Target, a bacterial D-aminoacyl-tRNA deacylase: MKIVVQRSLQSSVTVNNEVVGTIPKGMVLLVCMEKSDTDQSVQKAAEKILNLRIFSDSEGRMNENISKSGGEILAVSQFTLSWPGKKGNRPSFDNSMEPELANNFFEKFCNLLERSIVVKKGIFGENMQVTIGNDGPVTFFLEF

Starting binder, a nanobody: EVQLVESGGGLVQAGGSLRLSCVASGITISGNLLAWYRQPPGNERDWVATITVGRTRYADSVKGRFTVSRDNAKNTLYLQMNSLEPEDTATYYCWDFDDSIWGQGTLVTVSS

The target site comprises helical Glu47, Leu50, Asn51, Ser67 to Ser69 and Glu114 to Ser116, with Asn65, Gly70, Ile117 and Val118 in loops. The nanobody meets it through CDR1 (Asn32, Leu33), CDR2 (Thr50, Arg55, Arg57), CDR3 (Phe97, Asp98) and framework Trp47. Numbering is sequential along each chain, not by an antibody scheme.

All structures and changes in binding here come from computation, not measurement. Each variant carries substitutions in the binder and is compared with the reference, the best design so far.

## Variant 1

What happens with Arg57 to Trp and Phe97 to Trp?

Prediction: Binding is weaker. In the reference, Arg57 forms a salt bridge with target Glu114, and Phe97 rests against target Leu50. Tryptophan removes the charge from one and enlarges the other, but without a reliable pose neither can be singled out.

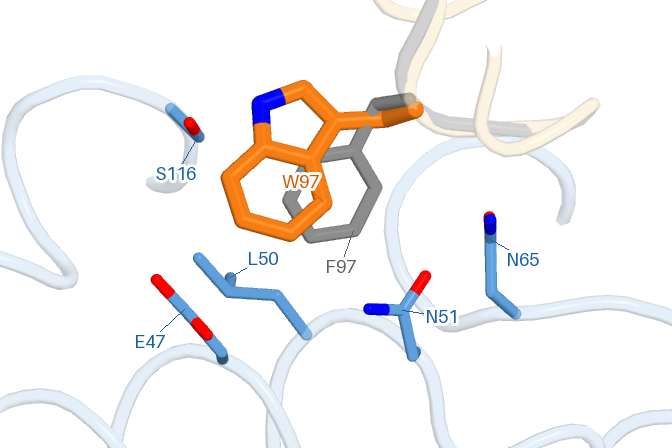
Phe97 to Trp, laid onto the reference pose near target Leu50 and Asn51, with the old side chain gray, the new orange and target residues blue. Dashes in these pictures mark polar contacts in a single prediction; the description keeps to bonds found in a majority of the models.

## Variant 2

How do Arg55 to Glu and Arg57 to Ser fare?

Prediction: The pair diminishes binding, and the pose is uncertain. Both arginines form salt bridges with target Glu114. Removing them while bringing in an acid plausibly turns attraction into repulsion.

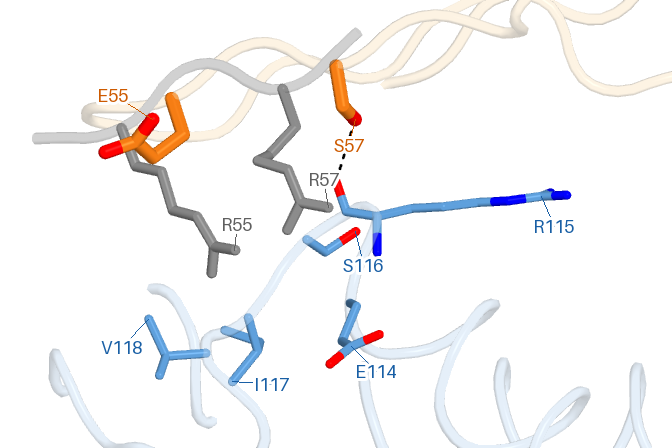
Arg55 to Glu and Arg57 to Ser, with target Glu114 to Val118.

## Variant 3

What about Gly31 to Asp and Leu33 to Pro?

Prediction: These are damaging together, leaving no dependable pose. Gly31 only grazes target Lys68, whereas Leu33 packs against target Ser67 and Ser116. Proline may shorten that reach or distort the backbone.

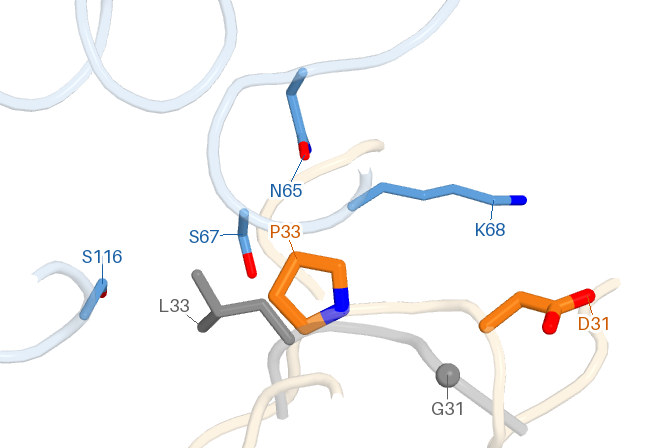
Gly31 to Asp and Leu33 to Pro, with target Ser67, Lys68 and Ser116.

## Variant 4

What follows from Gly31 to Glu and Arg55 to Lys?

Prediction: Binding weakens, and the binder cannot be placed with confidence. Besides its salt bridge, Arg55 hydrogen-bonds to the backbone of target Ile117 and lies against Val118. Lysine keeps the charge but lacks arginine's flat, branched tip. The new acid at 31 could also contribute.

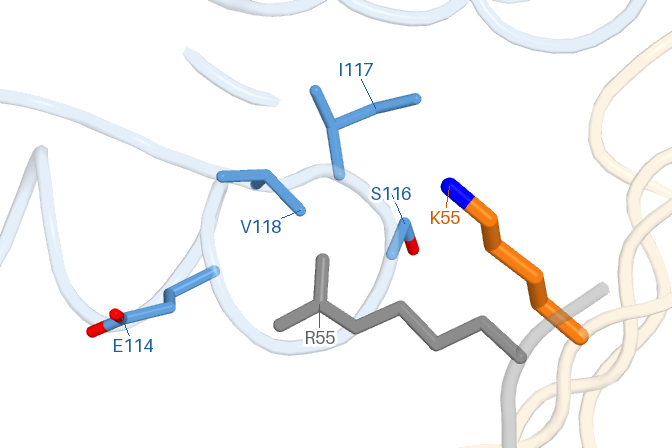
Arg55 to Lys, with target Glu114, Ile117 and Val118.

## Variant 5

How does the binder respond to Thr52 to Leu and Asp98 to Glu?

Prediction: Binding is diminished, with the docking unresolved. Thr52 lightly touches target Ser67 and Ser116, where leucine might crowd. Asp98 engages target Asn65 and Lys68, and glutamate preserves its charge on a longer arm. The two effects cannot be separated here.

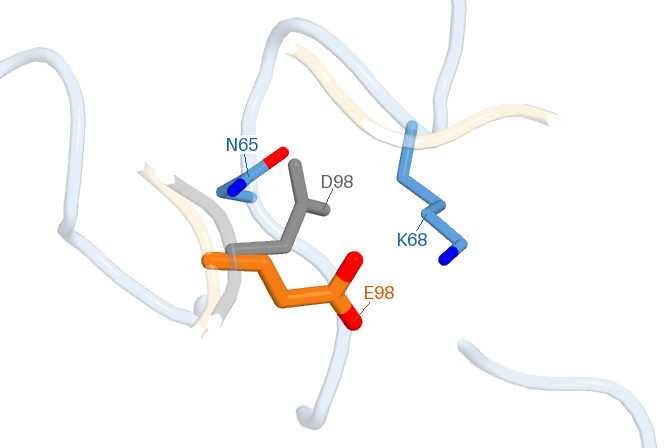
Asp98 to Glu, laid onto the reference pose beside target Asn65 and Lys68.

## Variant 6

What does Gly54 to Tyr do?

Prediction: It boosts binding greatly. This CDR2 glycine makes no steady contact, while tyrosine hydrogen-bonds to the backbone of target Lys68 and packs against Ser69 and Gly70. A broad ring seems well suited to covering these small residues. This variant becomes the reference.

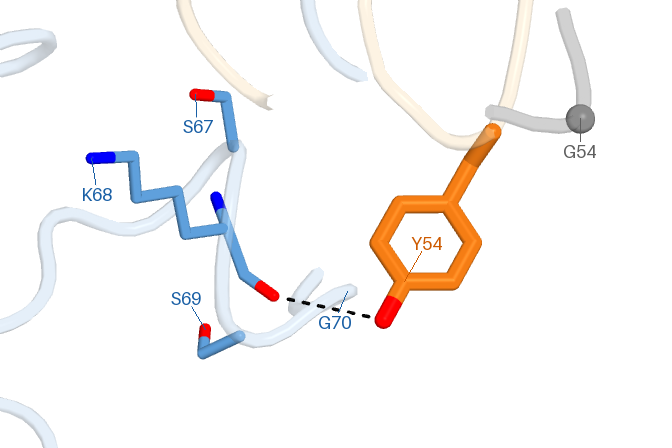
Gly54 to Tyr, with target Lys68, Ser69 and Gly70.

## Variant 7

Where do Gly31 to Asp and Asp98 to Asn lead?

Prediction: They lead to weaker binding. Asn98 keeps the hydrogen bond to target Asn65 but loses the salt bridge to Lys68, which Asp31 only brushes. The lost charge pair is the likely cost, despite new packing between binder Thr52 and target Ser116.

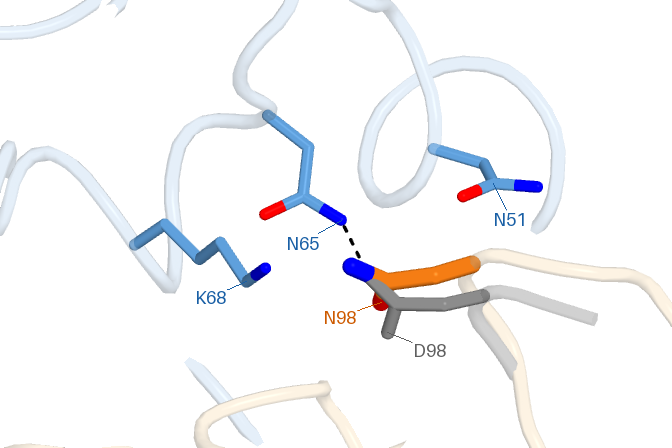
Asp98 to Asn, with target Asn65 and Lys68.

## Variant 8

What is the effect of Thr52 to Met and Arg55 to Phe?

Prediction: They are severely damaging, and no credible pose emerges. Thr52 now packs against target Ser67, where methionine may be too long. Phenylalanine cannot replace Arg55's salt bridge to target Glu114. Either could be responsible.

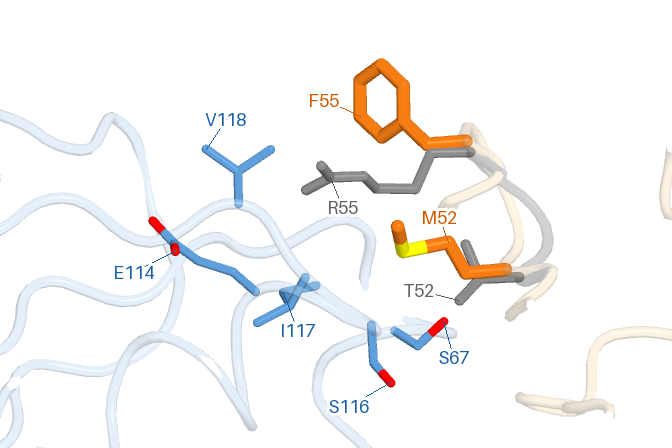
Thr52 to Met and Arg55 to Phe, with target Ser67, Glu114 and Val118.

## Variant 9

How does Arg57 to His compare?

Prediction: Binding is weaker. Histidine hydrogen-bonds to the backbone of target Glu114 and Ser116 but gives up the salt bridge. Elsewhere, binder Thr50 loses its packing on target Arg115, and Phe97 its backbone hydrogen bond to target Asn51. The ring may shift how the binder sits.

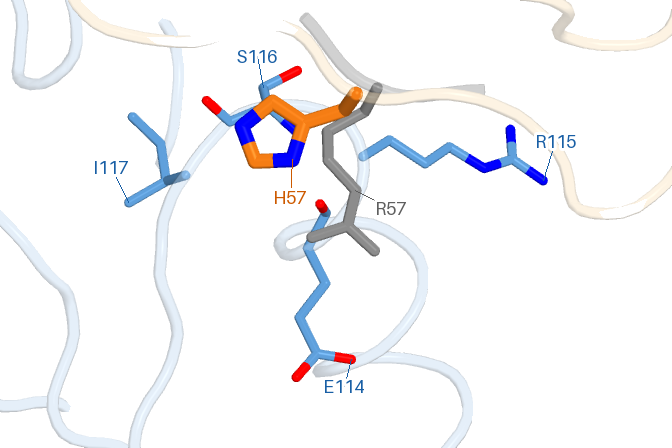
Arg57 to His, with target Glu114, Arg115 and Ser116.

## Variant 10

What comes of Leu33 to Lys and Tyr54 to Arg?

Prediction: Binding falls sharply, with no trustworthy pose. Both substitutions replace a packing side chain with a positive one near target Lys68, so lost packing and repulsion are both plausible causes.

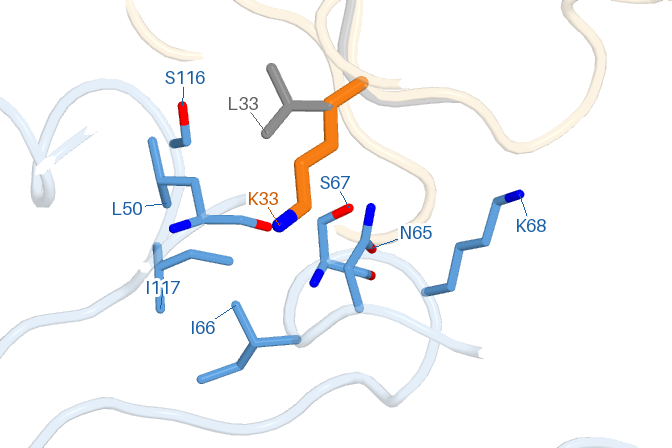
Leu33 to Lys, laid onto the reference pose near target Ser67, Lys68 and Ser116.

## Variant 11

What happens with Gly31 to Asp and Arg57 to Asn?

Prediction: The pair is advantageous. Asp31 still only skims target Lys68. Asn57 trades arginine's salt bridge and packing for a hydrogen bond to the backbone of target Glu114. Binder Arg55 gains packing on target Ser116, while Thr50 loses its hydrogen bond to the backbone of target Arg115. These contacts do not clearly explain the gain. Both substitutions enter the reference.

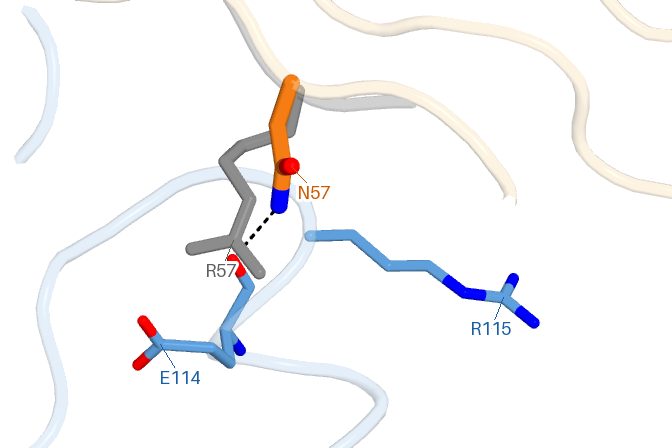
Arg57 to Asn, with target Glu114 and Arg115.

## Variant 12

How do Asn32 to Asp and Asn57 to Arg fare?

Prediction: They diminish binding. Asp32 turns a hydrogen bond to target Lys68 into a salt bridge. Arg57 keeps the backbone bond to target Glu114 and packs on Arg115, but regains no salt bridge, and binder Arg55 comes off target Ser116. An added charge pair evidently need not help overall.

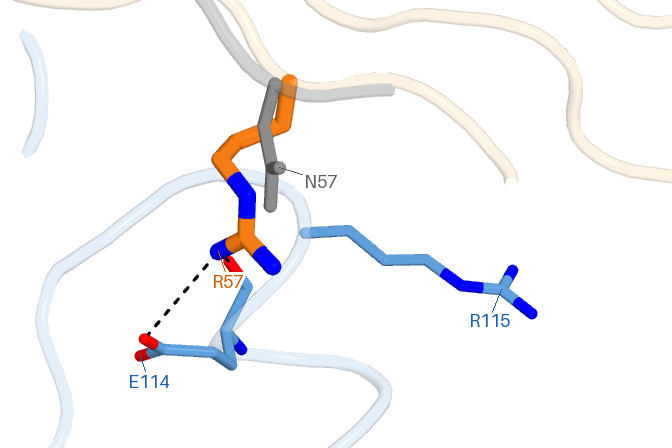
Asn57 to Arg, with target Glu114 and Arg115.

## Variant 13

What about Thr52 to Ser and Tyr54 to His?

Prediction: Binding is weaker. Serine loosens the packing against target Ser67. Histidine still reaches target Gly70 but loses Ser69 and the backbone bond to Lys68. Binder Arg55 also leaves target Ser116. The smaller side chains appear to underfill this surface.

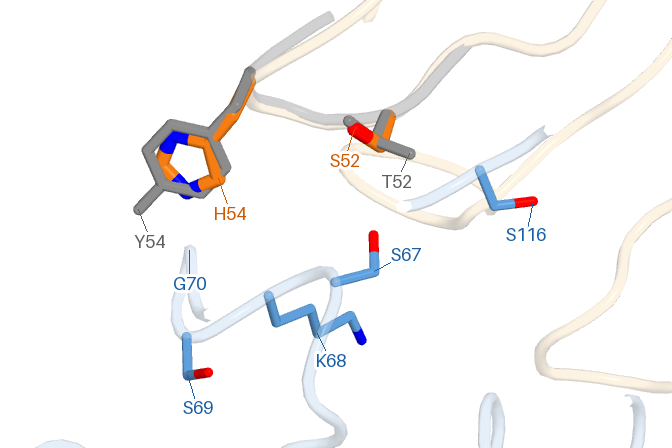
Thr52 to Ser and Tyr54 to His, with target Ser67 to Gly70.

## Variant 14

What does Leu33 to Asn do?

Prediction: It is highly damaging. Leucine packs against target Ser67 and Ser116, while asparagine makes only glancing contacts. Binder Asn32 loses its hydrogen bond to target Lys68 and Arg55 its packing on target Ser116, although Tyr54 gains contact with target Lys68. Leucine's nonpolar bulk appears to matter even among polar neighbours.

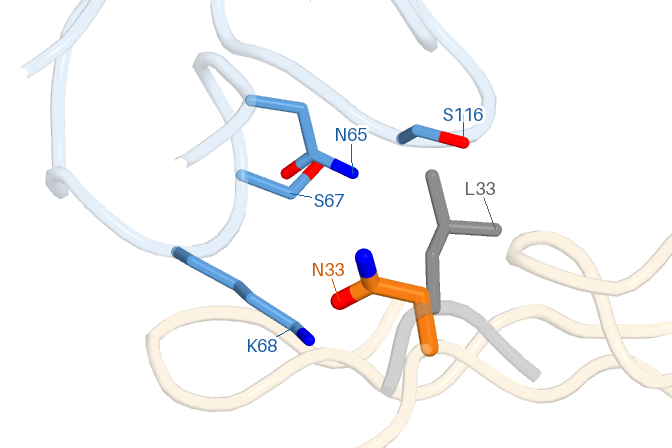
Leu33 to Asn, with target Asn65, Ser67, Lys68 and Ser116.

## Variant 15

What follows from Thr50 to Tyr and Tyr54 to Asn?

Prediction: Binding is much weaker, and the binder's placement is doubtful. Thr50 sits against target Arg115 and Ser116, where a ring may not fit. Asn54 meanwhile gives up the ring covering target Ser69 and Gly70.

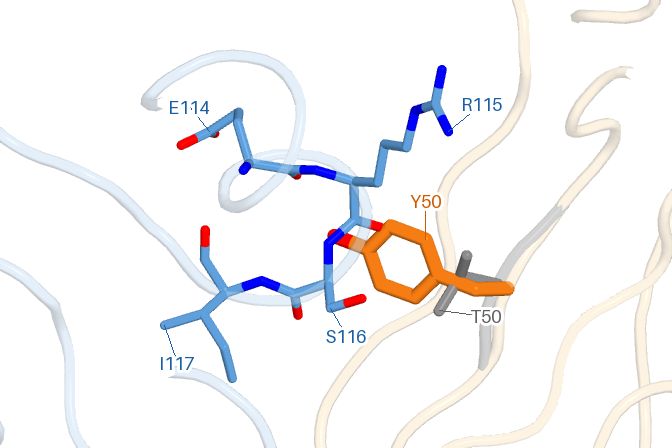
Thr50 to Tyr, laid onto the reference pose beside target Arg115 and Ser116.

## Variant 16

Where do Phe97 to Leu and Asp98 to Glu lead?

Prediction: Together they boost binding. Where phenylalanine packs on target Leu50, leucine also reaches Glu47 and Asn51, and its backbone hydrogen-bonds to Asn51. Glu98 retains the hydrogen bond to target Asn65 and the salt bridge to Lys68. That lysine gains packing from binder Tyr54 but loses its hydrogen bond to binder Asn32. Leucine may fit the helix better, though neither substitution is tested alone. Both join the reference.

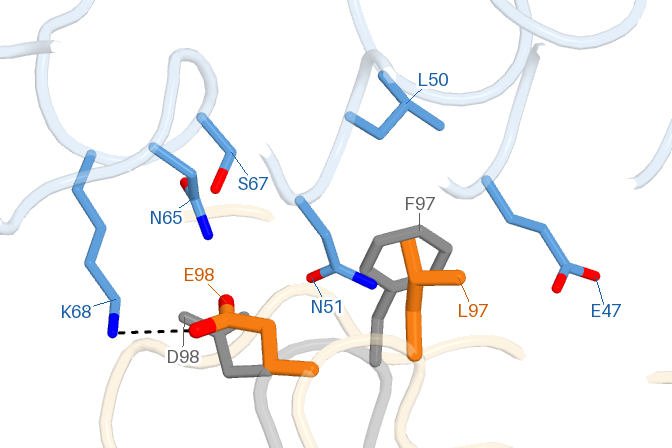
Phe97 to Leu and Asp98 to Glu, with target Glu47, Leu50, Asn51, Asn65 and Lys68.

## Variant 17

How do Asn32 to Asp and Asn57 to Arg fare on this reference?

Prediction: Binding is greatly diminished. Asp32 gains hydrogen bonds to target Asn65 and Ser67, binder Asp31 forms a salt bridge with target Lys68, and Arg57 adds packing on target Arg115. However, binder Leu33, Thr52 and Tyr54 lose target Ser116, Ser67 and Ser69, respectively. Thr52 and Tyr54 find other partners, but the rearranged packing may cost more than the polar contacts return.

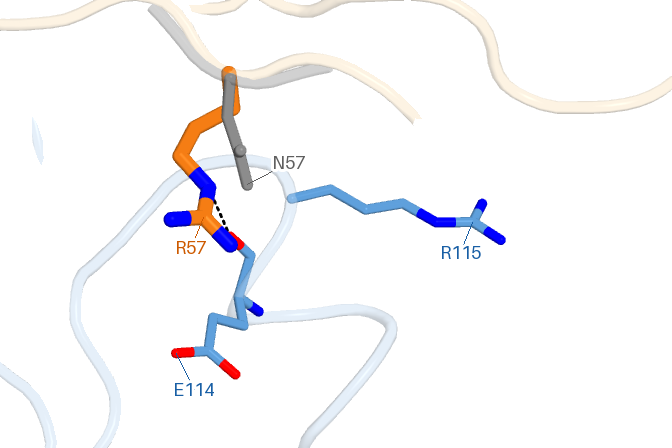
Asn57 to Arg, with target Glu114 and Arg115.

## What this target wants

The best design is variant 16: EVQLVESGGGLVQAGGSLRLSCVASGITISDNLLAWYRQPPGNERDWVATITVYRTNYADSVKGRFTVSRDNAKNTLYLQMNSLEPEDTATYYCWDLEDSIWGQGTLVTVSS

It carries Gly31 to Asp, Gly54 to Tyr, Arg57 to Asn, Phe97 to Leu and Asp98 to Glu. Its interface is modelled with confidence, and predicted binding is much stronger than at the start.

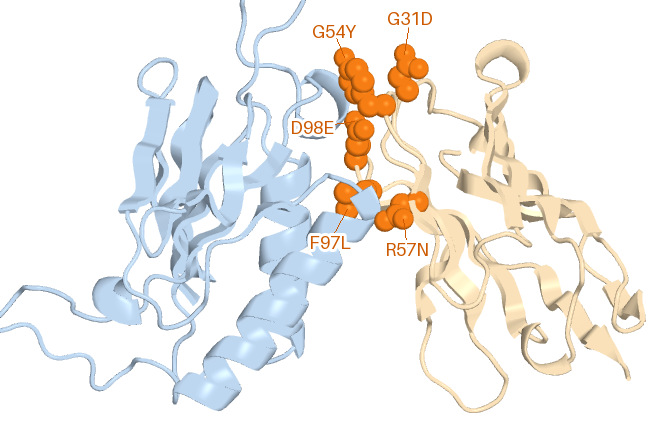
The final complex, with the target pale blue, the binder pale orange and side chains differing from the start as orange spheres.

The predictions favor leucine at binder position 33, against target Ser67 and Ser116, and tyrosine at 54, over target Lys68 to Gly70. Single substitutions support both. They also favor Arg55 facing target Glu114 and an acid at 98 for target Asn65 and Lys68. Compact threonines at 50 and 52 and framework Trp47, against target Arg115, complete the packing. Leu97 on the helix around target Leu50, Asn57 at the backbone of target Glu114 and peripheral Asp31 are favored, though only as members of pairs.

The predictions argue against asparagine at 33 and histidine at 57. Less certainly, since these substitutions come in pairs, they discourage proline or lysine at 33, enlarging 50 or 52, replacing Tyr54 or Arg55, neutralizing 98, and combining Asp32 with Arg57. Overall, they favor preserving close packing over adding polar contacts at its expense.